The target is a nitroreductase from Micrococcales.

Target sequence: MRTANRVSIQLYRRTGGKVASSAKGLPVLLITVRGRRTGRLHTVPVVYLEHDGGLLVFGSAGGASVEPAWFRNVRSSGRVQIEVGQERYDADADVADDDRRDRLWHDVVLPRAPFFASYQVRAAGRTIPVALLTPVRP

Starting minibinder sequence: NEEEIFPKMMAKILAVFIDLQEEFGFDIDEDDFLREVKKEAREVLKESGYSEEQIESFMKFFEELIKEVKEEEESEDVDDDDD

This is the structural model for those sequences.
């Protein structure tokens, strides 16, 4: 999936972050995070939801049984760069604990993005994590 | 208006990438995934009313982009992002 990811990043940047005719009705951002072992920067496109002045992102990987590496790197770093449309900025990444994650999931995520319910079923044995990205003041 | 056609096609293909990635997760072979993306891309562009000439021109560009990315990867250290 390395090639597919890089191609999608190229398309994202050339469109100014515009997505047409789906992404399951959600907007997309690019998240850049430093790898916890290599120190290399990794960029991935992910869907997001606006919430409380920040952006919610999800370590869902389509319901894969293993949490995606980019999200594990987010846990380790706590700081990311985001690209939303044509805007790029740093953000603090706050990975919700179990209680907050469950409240966000039930009260915010599922009402707005019900397809995540099937991802949670598919994820078998892990709770899909949620992180809130908050812009860092200049 | 040609200035708006090219970006609109890219935006539709980006949606195809994201939707198929969520449908398959990371459990599909990458060559198979890219093949499905190309197949769906042609259908989405055809349904959007682009001419066969426009679609083939774009798909040629898209094929070249995939090829260029693969060539760059072959020249790099292949360590993954799951460190």
């Amino acid at each position: 999936m390395r090639t597919a990811n890089r191609v999608s990043i190229q398309l994202y940047r050339r469109t100014g972050g515009k997505v047409a005719s789906s992404a399951k009705g959600l907007p997309v951002l690019l998240i850049t995070v430093r790898g916890r072992r290599t120190g290399r920067l990794h960029t991935v496109p992910v869907v997001y939801l606006e919430h409380d002045g920040g952006l919610l992102v999800f370590g869902s990987a389509g319901g894969a049984s293993v949490e995606p590496a980019w999200f594990r790197n987010v846990r380790s770093s706590g700081r990311v760069q985001i690209e939303v449309g044509q805007e790029r900025y740093d953000a603090d990444a706050d990975v919700a604990d179990d209680d907050r994650r469950d409240r966000l999931w039930h009260d915010v995520v599922l009402p707005r993005a019900p397809f995540f319910a099937s991802y949670q079923v598919r994820a078998a044995g892990r709770t899909i994590p949620v992180a809130l990205l908050t812009p860092v003041r200049p | 208006n040609e200035e708006e056609i090219f970006p609109k096609m890219m935006a539709k293909i980006l949606a195809v990438f994201i939707d198929l990635q969520e449908e398959f997760g990371f459990d599909i072979d990458e060559d198979d995934f890219l093949r499905e993306v190309k197949k769906e891309a042609r259908e989405v562009l055809k349904e959007s009313g682009y001419s066969e000439e426009q679609i083939e021109s774009f798909m040629k560009f898209f094929e070249e982009l995939i090829k260029e990315v693969k060539e760059e990867e072959e020249s790099e250290d292949v360590d993954d992002d799951d460190d």

All structures and binding outcomes here are computed predictions, and none has been measured in an experiment.

## Trial 1: E73->T

Predicted affinity with E73->T: improved. In the binder's third helix, E73 forms a salt bridge with target R6 and hydrogen bonds to T3. Threonine gives these up, but still rests against R2 and R6 and hydrogen bonds to R6. A compact side chain may fit this spot better, although contacts also shift elsewhere. The mutation is carried forward.

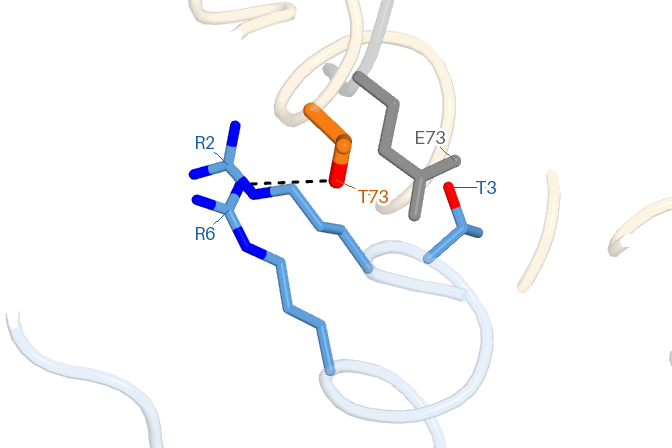
E73->T beside target R2, T3 and R6, with the old side chain in gray, the new one in orange and target residues in blue. Throughout, dashed lines are the polar contacts of just the one model drawn; the text goes by what most predictions agree on, which may be fewer bonds.

## Trial 2: D80->S

When it comes to D80->S, predicted binding stays about where it was. D80, in the binder's acidic tail, only grazes target T38, and serine finds no lasting partner. There seems to be little to lose here, and D80 stays.

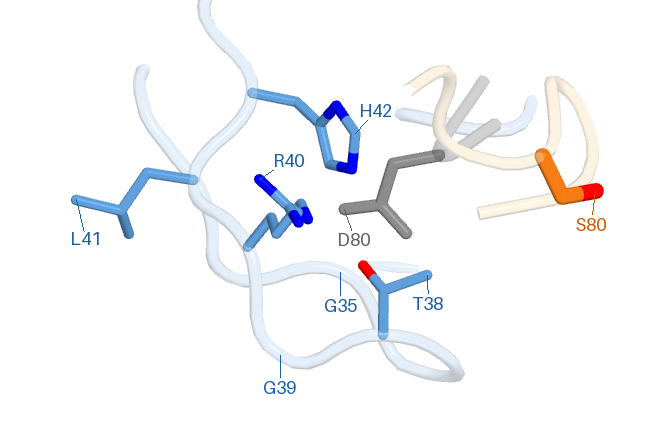
D80->S with target G35 and the stretch from T38 to H42.

## Trial 3: F33->L

By the model's reckoning, F33->L makes a weaker binder than the best design so far. From the binder's second helix, F33 lies against target M1 and A4, whereas leucine reaches only M1. The larger ring probably covers this nonpolar patch more fully, and it is retained.

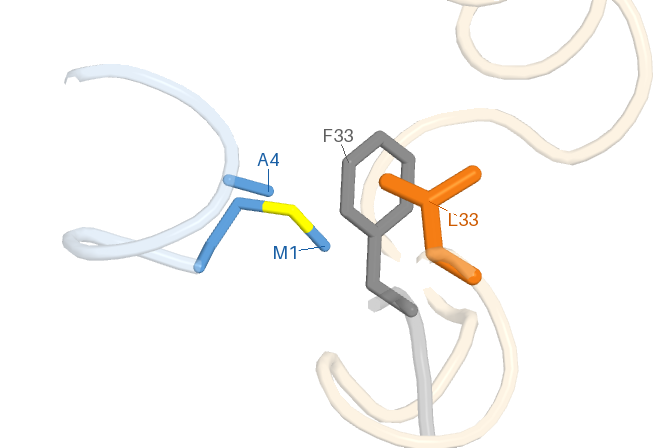
F33->L next to target M1 and A4.

## Trial 4: L14->E

Against the best design so far, L14->E is predicted to give a far poorer binder. L14, on the binder's first helix, nestles among target S8, L11, Y12 and V19. The glutamate variant cannot be placed reliably, so its contacts are unknown. Burying a charge in such greasy surroundings is a likely cause, and L14 stays.

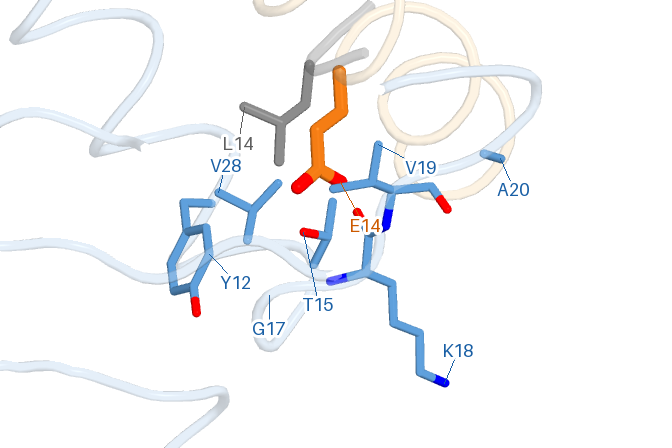
L14->E, laid onto the earlier design's pose, with target Y12, T15, G17 to A20 and V28.

## Trial 5: D19->Q

The D19->Q mutation reduces predicted affinity. D19, also on the binder's first helix, hydrogen bonds to target S22 and the backbone of A23. Glutamine makes no stable contact, and binder A11 and A15 lose some packing on the same target loop. A short carboxylate seems well suited to holding this loop, so D19 remains.

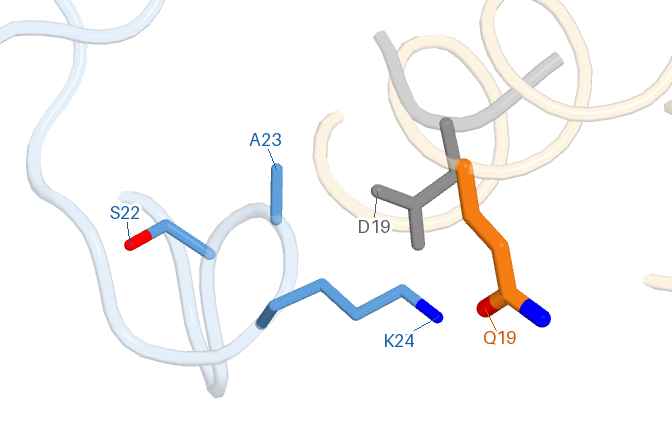
D19->Q facing target S22, A23 and K24.

## Trial 6: F26->Y

Predicted affinity with F26->Y: higher. In the loop after the binder's first helix, F26 touches target P68. Tyrosine keeps that contact and also lies against A61, while binder D83 picks up hydrogen bonds to target T38 and H42. The ring may sit more snugly, though the distant change in the tail clouds the explanation. Y26 joins T73 in the best design so far.

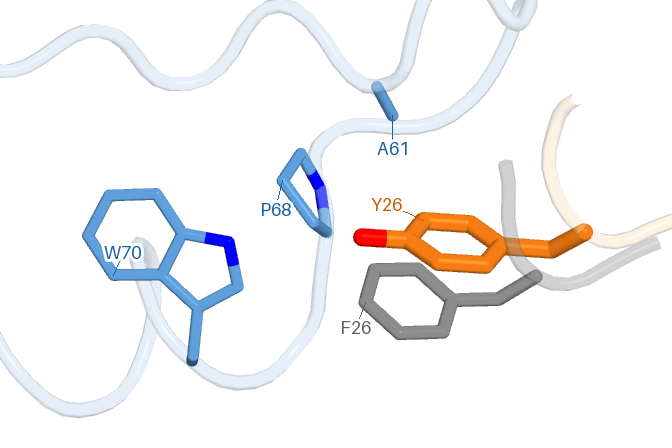
F26->Y near target A61, P68 and W70.

## Trial 7: A15->Q

As for A15->Q, modelled binding gets much worse. Binder A15 sits against target S22, whereas glutamine contacts V19. Hydrogen bonds from binder A11, K12 and D19 to target A20, S21 and K24 disappear. The likely reading is that alanine lets the helix lie close to the loop and a longer side chain pries them apart. A15 stays.

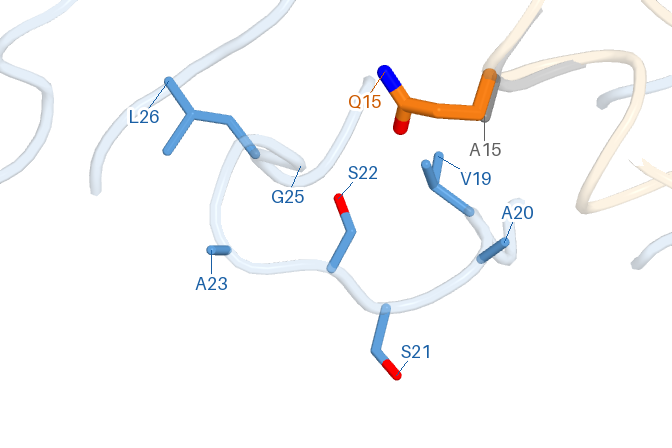
A15->Q with target V19 to A23, G25 and L26.

## Trial 8: T73->V

By the model's reckoning, T73->V binds about as well as the best design so far. Valine has nearly the shape of threonine and still leans on target R2 and R6, but cannot hydrogen bond to R6. This suggests that compact shape matters more here than the hydroxyl. With nothing gained, T73 is kept.

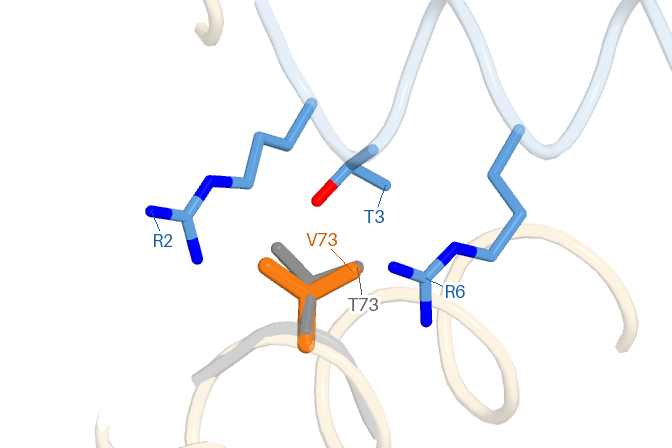
T73->V beside target R2, T3 and R6.

## Trial 9: D83->T

Against the best design so far, D83->T is predicted to leave binding essentially unchanged. D83, the binder's last residue, makes hydrogen bonds along the target loop, including to T38 and H42. Threonine bonds only through its backbone, to target R36 and R72, while binder D81 and D82 find new partners. The tail appears able to trade one arrangement for another. D83 remains.

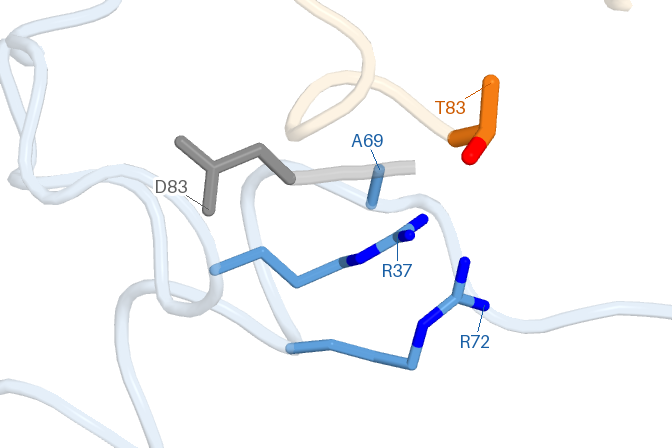
D83->T, with the old binder laid onto the new pose, near target R37, A69 and R72.

## Trial 10: K12->R

The K12->R mutation lowers predicted affinity. On the binder's first helix, K12 rests on target A20 and hydrogen bonds to S21. Arginine touches both but loses the bond, and binder D19 loses its bond to target S22. The charge is the same, so the bulkier tip probably fits this loop less well. K12 stays.

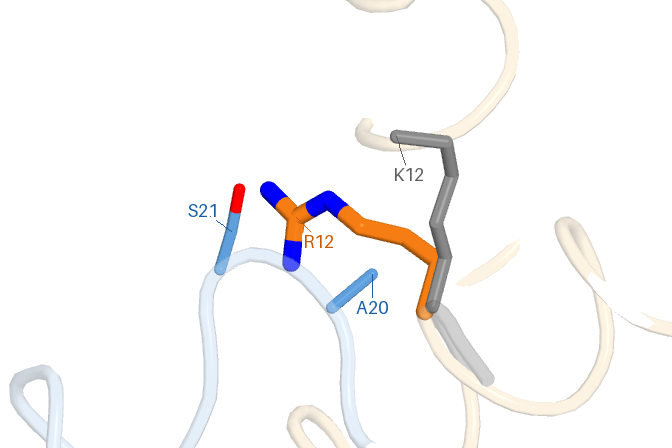
K12->R against target A20 and S21.

## Trial 11: D19->M

Predicted affinity with D19->M: compromised. Binder D19 now bonds to target S22 and the backbone of A23 and K24. Methionine cannot replace these bonds and settles on nothing, and binder K12 lets go of target S21. Both a polar and a nonpolar longer residue fall short, which points to aspartate's reach and charge. It is retained.

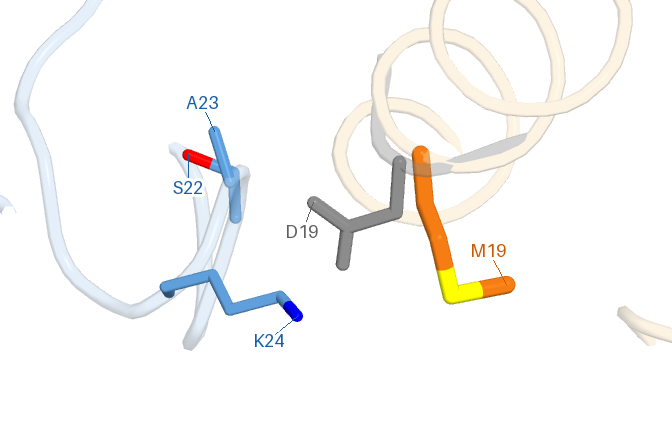
D19->M facing target S22, A23 and K24.

## Trial 12: S48->Y

When it comes to S48->Y, predicted binding gets far worse. S48, in the binder's second helix, just brushes target S21. Tyrosine gains no firm contact, while binder A11 and K12 lose their bonds to target A20 and S21, and binder I13 leaves target L11. The ring may crowd the neighboring interface, so even a marginal position can have a size limit. S48 stays.

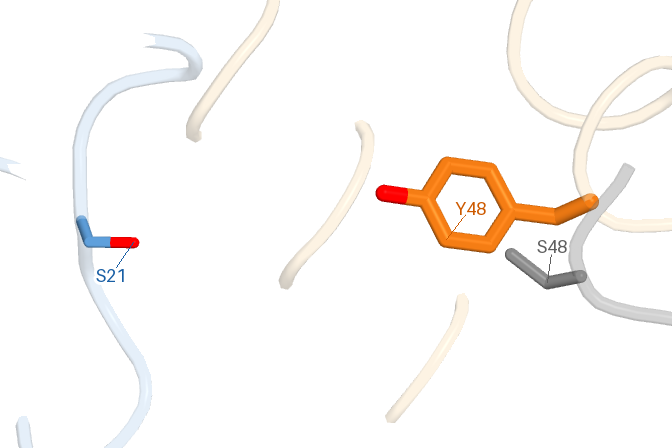
S48->Y near target S21.

## Trial 13: E30->V

By the model's reckoning, E30->V makes a much weaker binder than the best design so far. From the binder's second helix, E30 hydrogen bonds to the target backbone from M1 to A4 and to the T3 side chain. A carboxylate suits the start of a helix, where backbone NH groups lack partners. Valine merely touches M1, and losing this cap probably explains the drop. E30 remains.

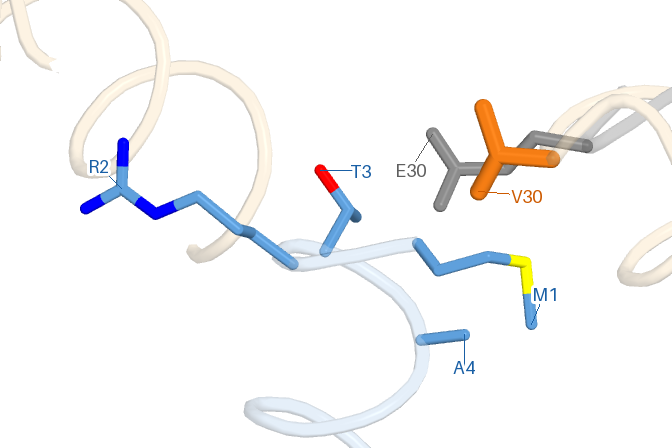
E30->V at target M1, R2, T3 and A4.

## Trial 14: D82->N

Against the best design so far, D82->N is predicted to make little difference. Asparagine keeps the backbone hydrogen bond from binder position 82 to target R36 but loses the salt bridge with R37. Binder D79 pairs with R37 instead, so the tail's aspartates seem able to cover for one another. The mutation is not adopted.

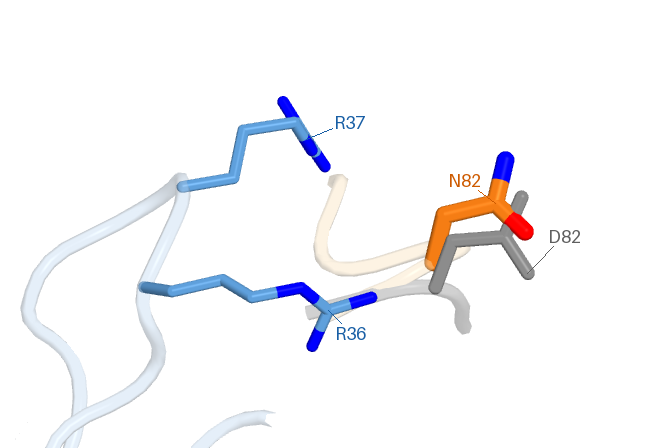
D82->N beside target R36 and R37.

## Trial 15: L14->R

The L14->R mutation sharply reduces predicted affinity. Arginine still touches target Y12, and reaches L11, G17 and a hydrogen bond with T15, but it abandons leucine's contacts with S8 and V19. Binder A11, K12 and D19 also lose bonds to the target loop. With either charge faring badly, this pocket appears to need a hydrophobic residue, and L14 stays.

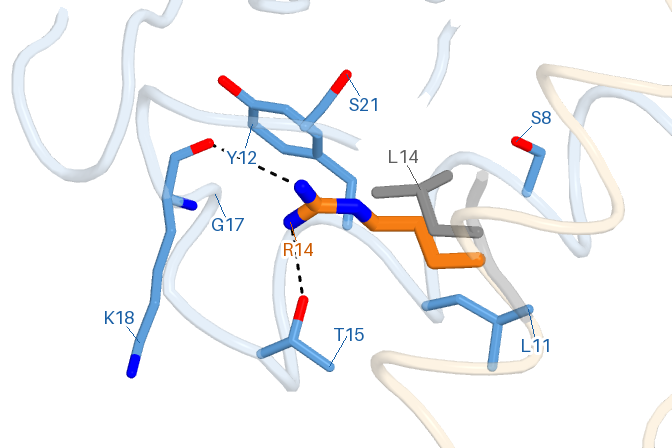
L14->R among target S8, L11, Y12, T15, G17, K18 and S21.

## Trial 16: E22->M

Predicted affinity with E22->M: improved. Near the end of the binder's first helix, E22 hydrogen bonds to target S60 and the G62 backbone and touches Y119. Methionine exchanges those bonds for packing against A23, K24 and V47 while keeping Y119, and binder I18 gains contact with target P45. A flexible nonpolar chain probably suits this largely hydrophobic hollow better than a carboxylate. M22 is carried forward.

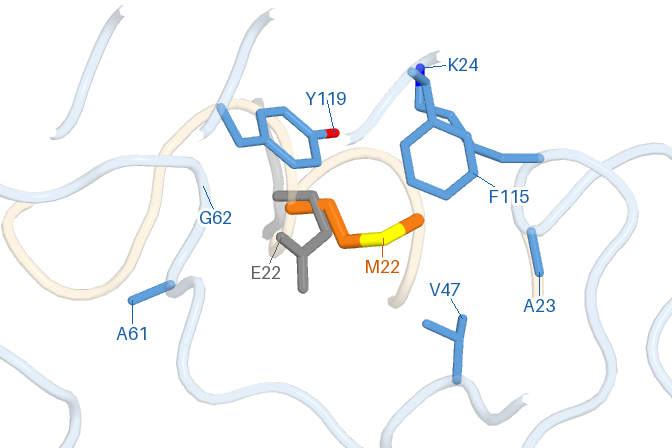
E22->M with target A23, K24, V47, A61, G62, F115 and Y119.

## Trial 17: A15->P

As for A15->P, modelled binding gets worse. Proline keeps alanine's contact with target S22 and adds V19, but binder A11 loses its backbone bond to target A20 and binder K12 slips off that residue. Proline may distort the helix, and like glutamine it seems to spoil the close approach to the loop. A15 stays.

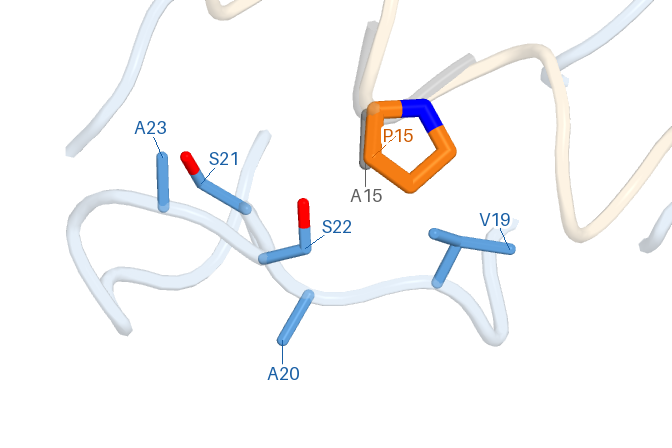
A15->P along target V19 to A23.

## The resulting design

The best design overall carries E22->M, F26->Y and E73->T. It is predicted to bind far better than the starting design, and its interface is modelled with confidence.

Final sequence: NEEEIFPKMMAKILAVFIDLQMEFGYDIDEDDFLREVKKEAREVLKESGYSEEQIESFMKFFEELIKEVKEETESEDVDDDDD

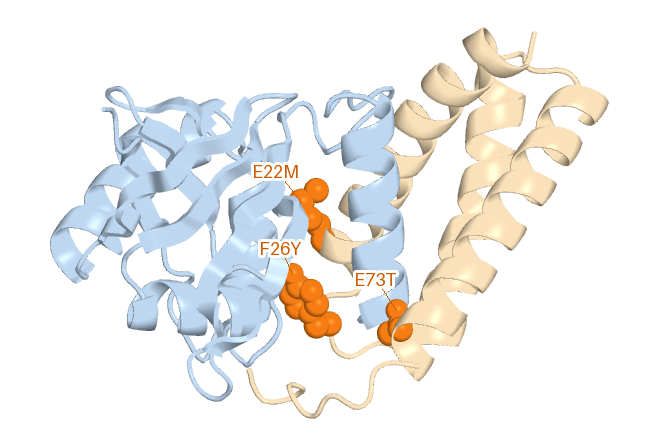
The final complex, with the target in pale blue, the binder in pale orange and side chains that differ from the start as orange spheres.

## What this target wants

The predictions favor a hydrophobic face on the binder's first helix, with L14 among target S8, L11, Y12 and V19, and M22 against A23, V47 and Y119. Binder M10, I13, F17 and I18 complete that face, although they are untested. Just beyond it, tyrosine is preferred at binder position 26, where it lies on target A61 and P68 and, in the final model, hydrogen bonds to W70.

Along the target loop from A20 to K24, the predictions favor a close fit, with binder K12 and D19 supplying hydrogen bonds and small residues at binder positions 15 and 48. At the target's N-terminus, they favor binder E30 as a helix cap, the aromatic F33 over M1 and A4, and a compact threonine or valine at binder position 73.

The changes to avoid, by these predictions, are a charge at binder position 14, bulk at 15 or 48, proline at 15, arginine at 12, longer neutral residues at 19, and loss of the carboxylate at 30 or the ring at 33. The acidic tail makes contacts, but the single changes tried at 80, 82 and 83 hardly move predicted binding.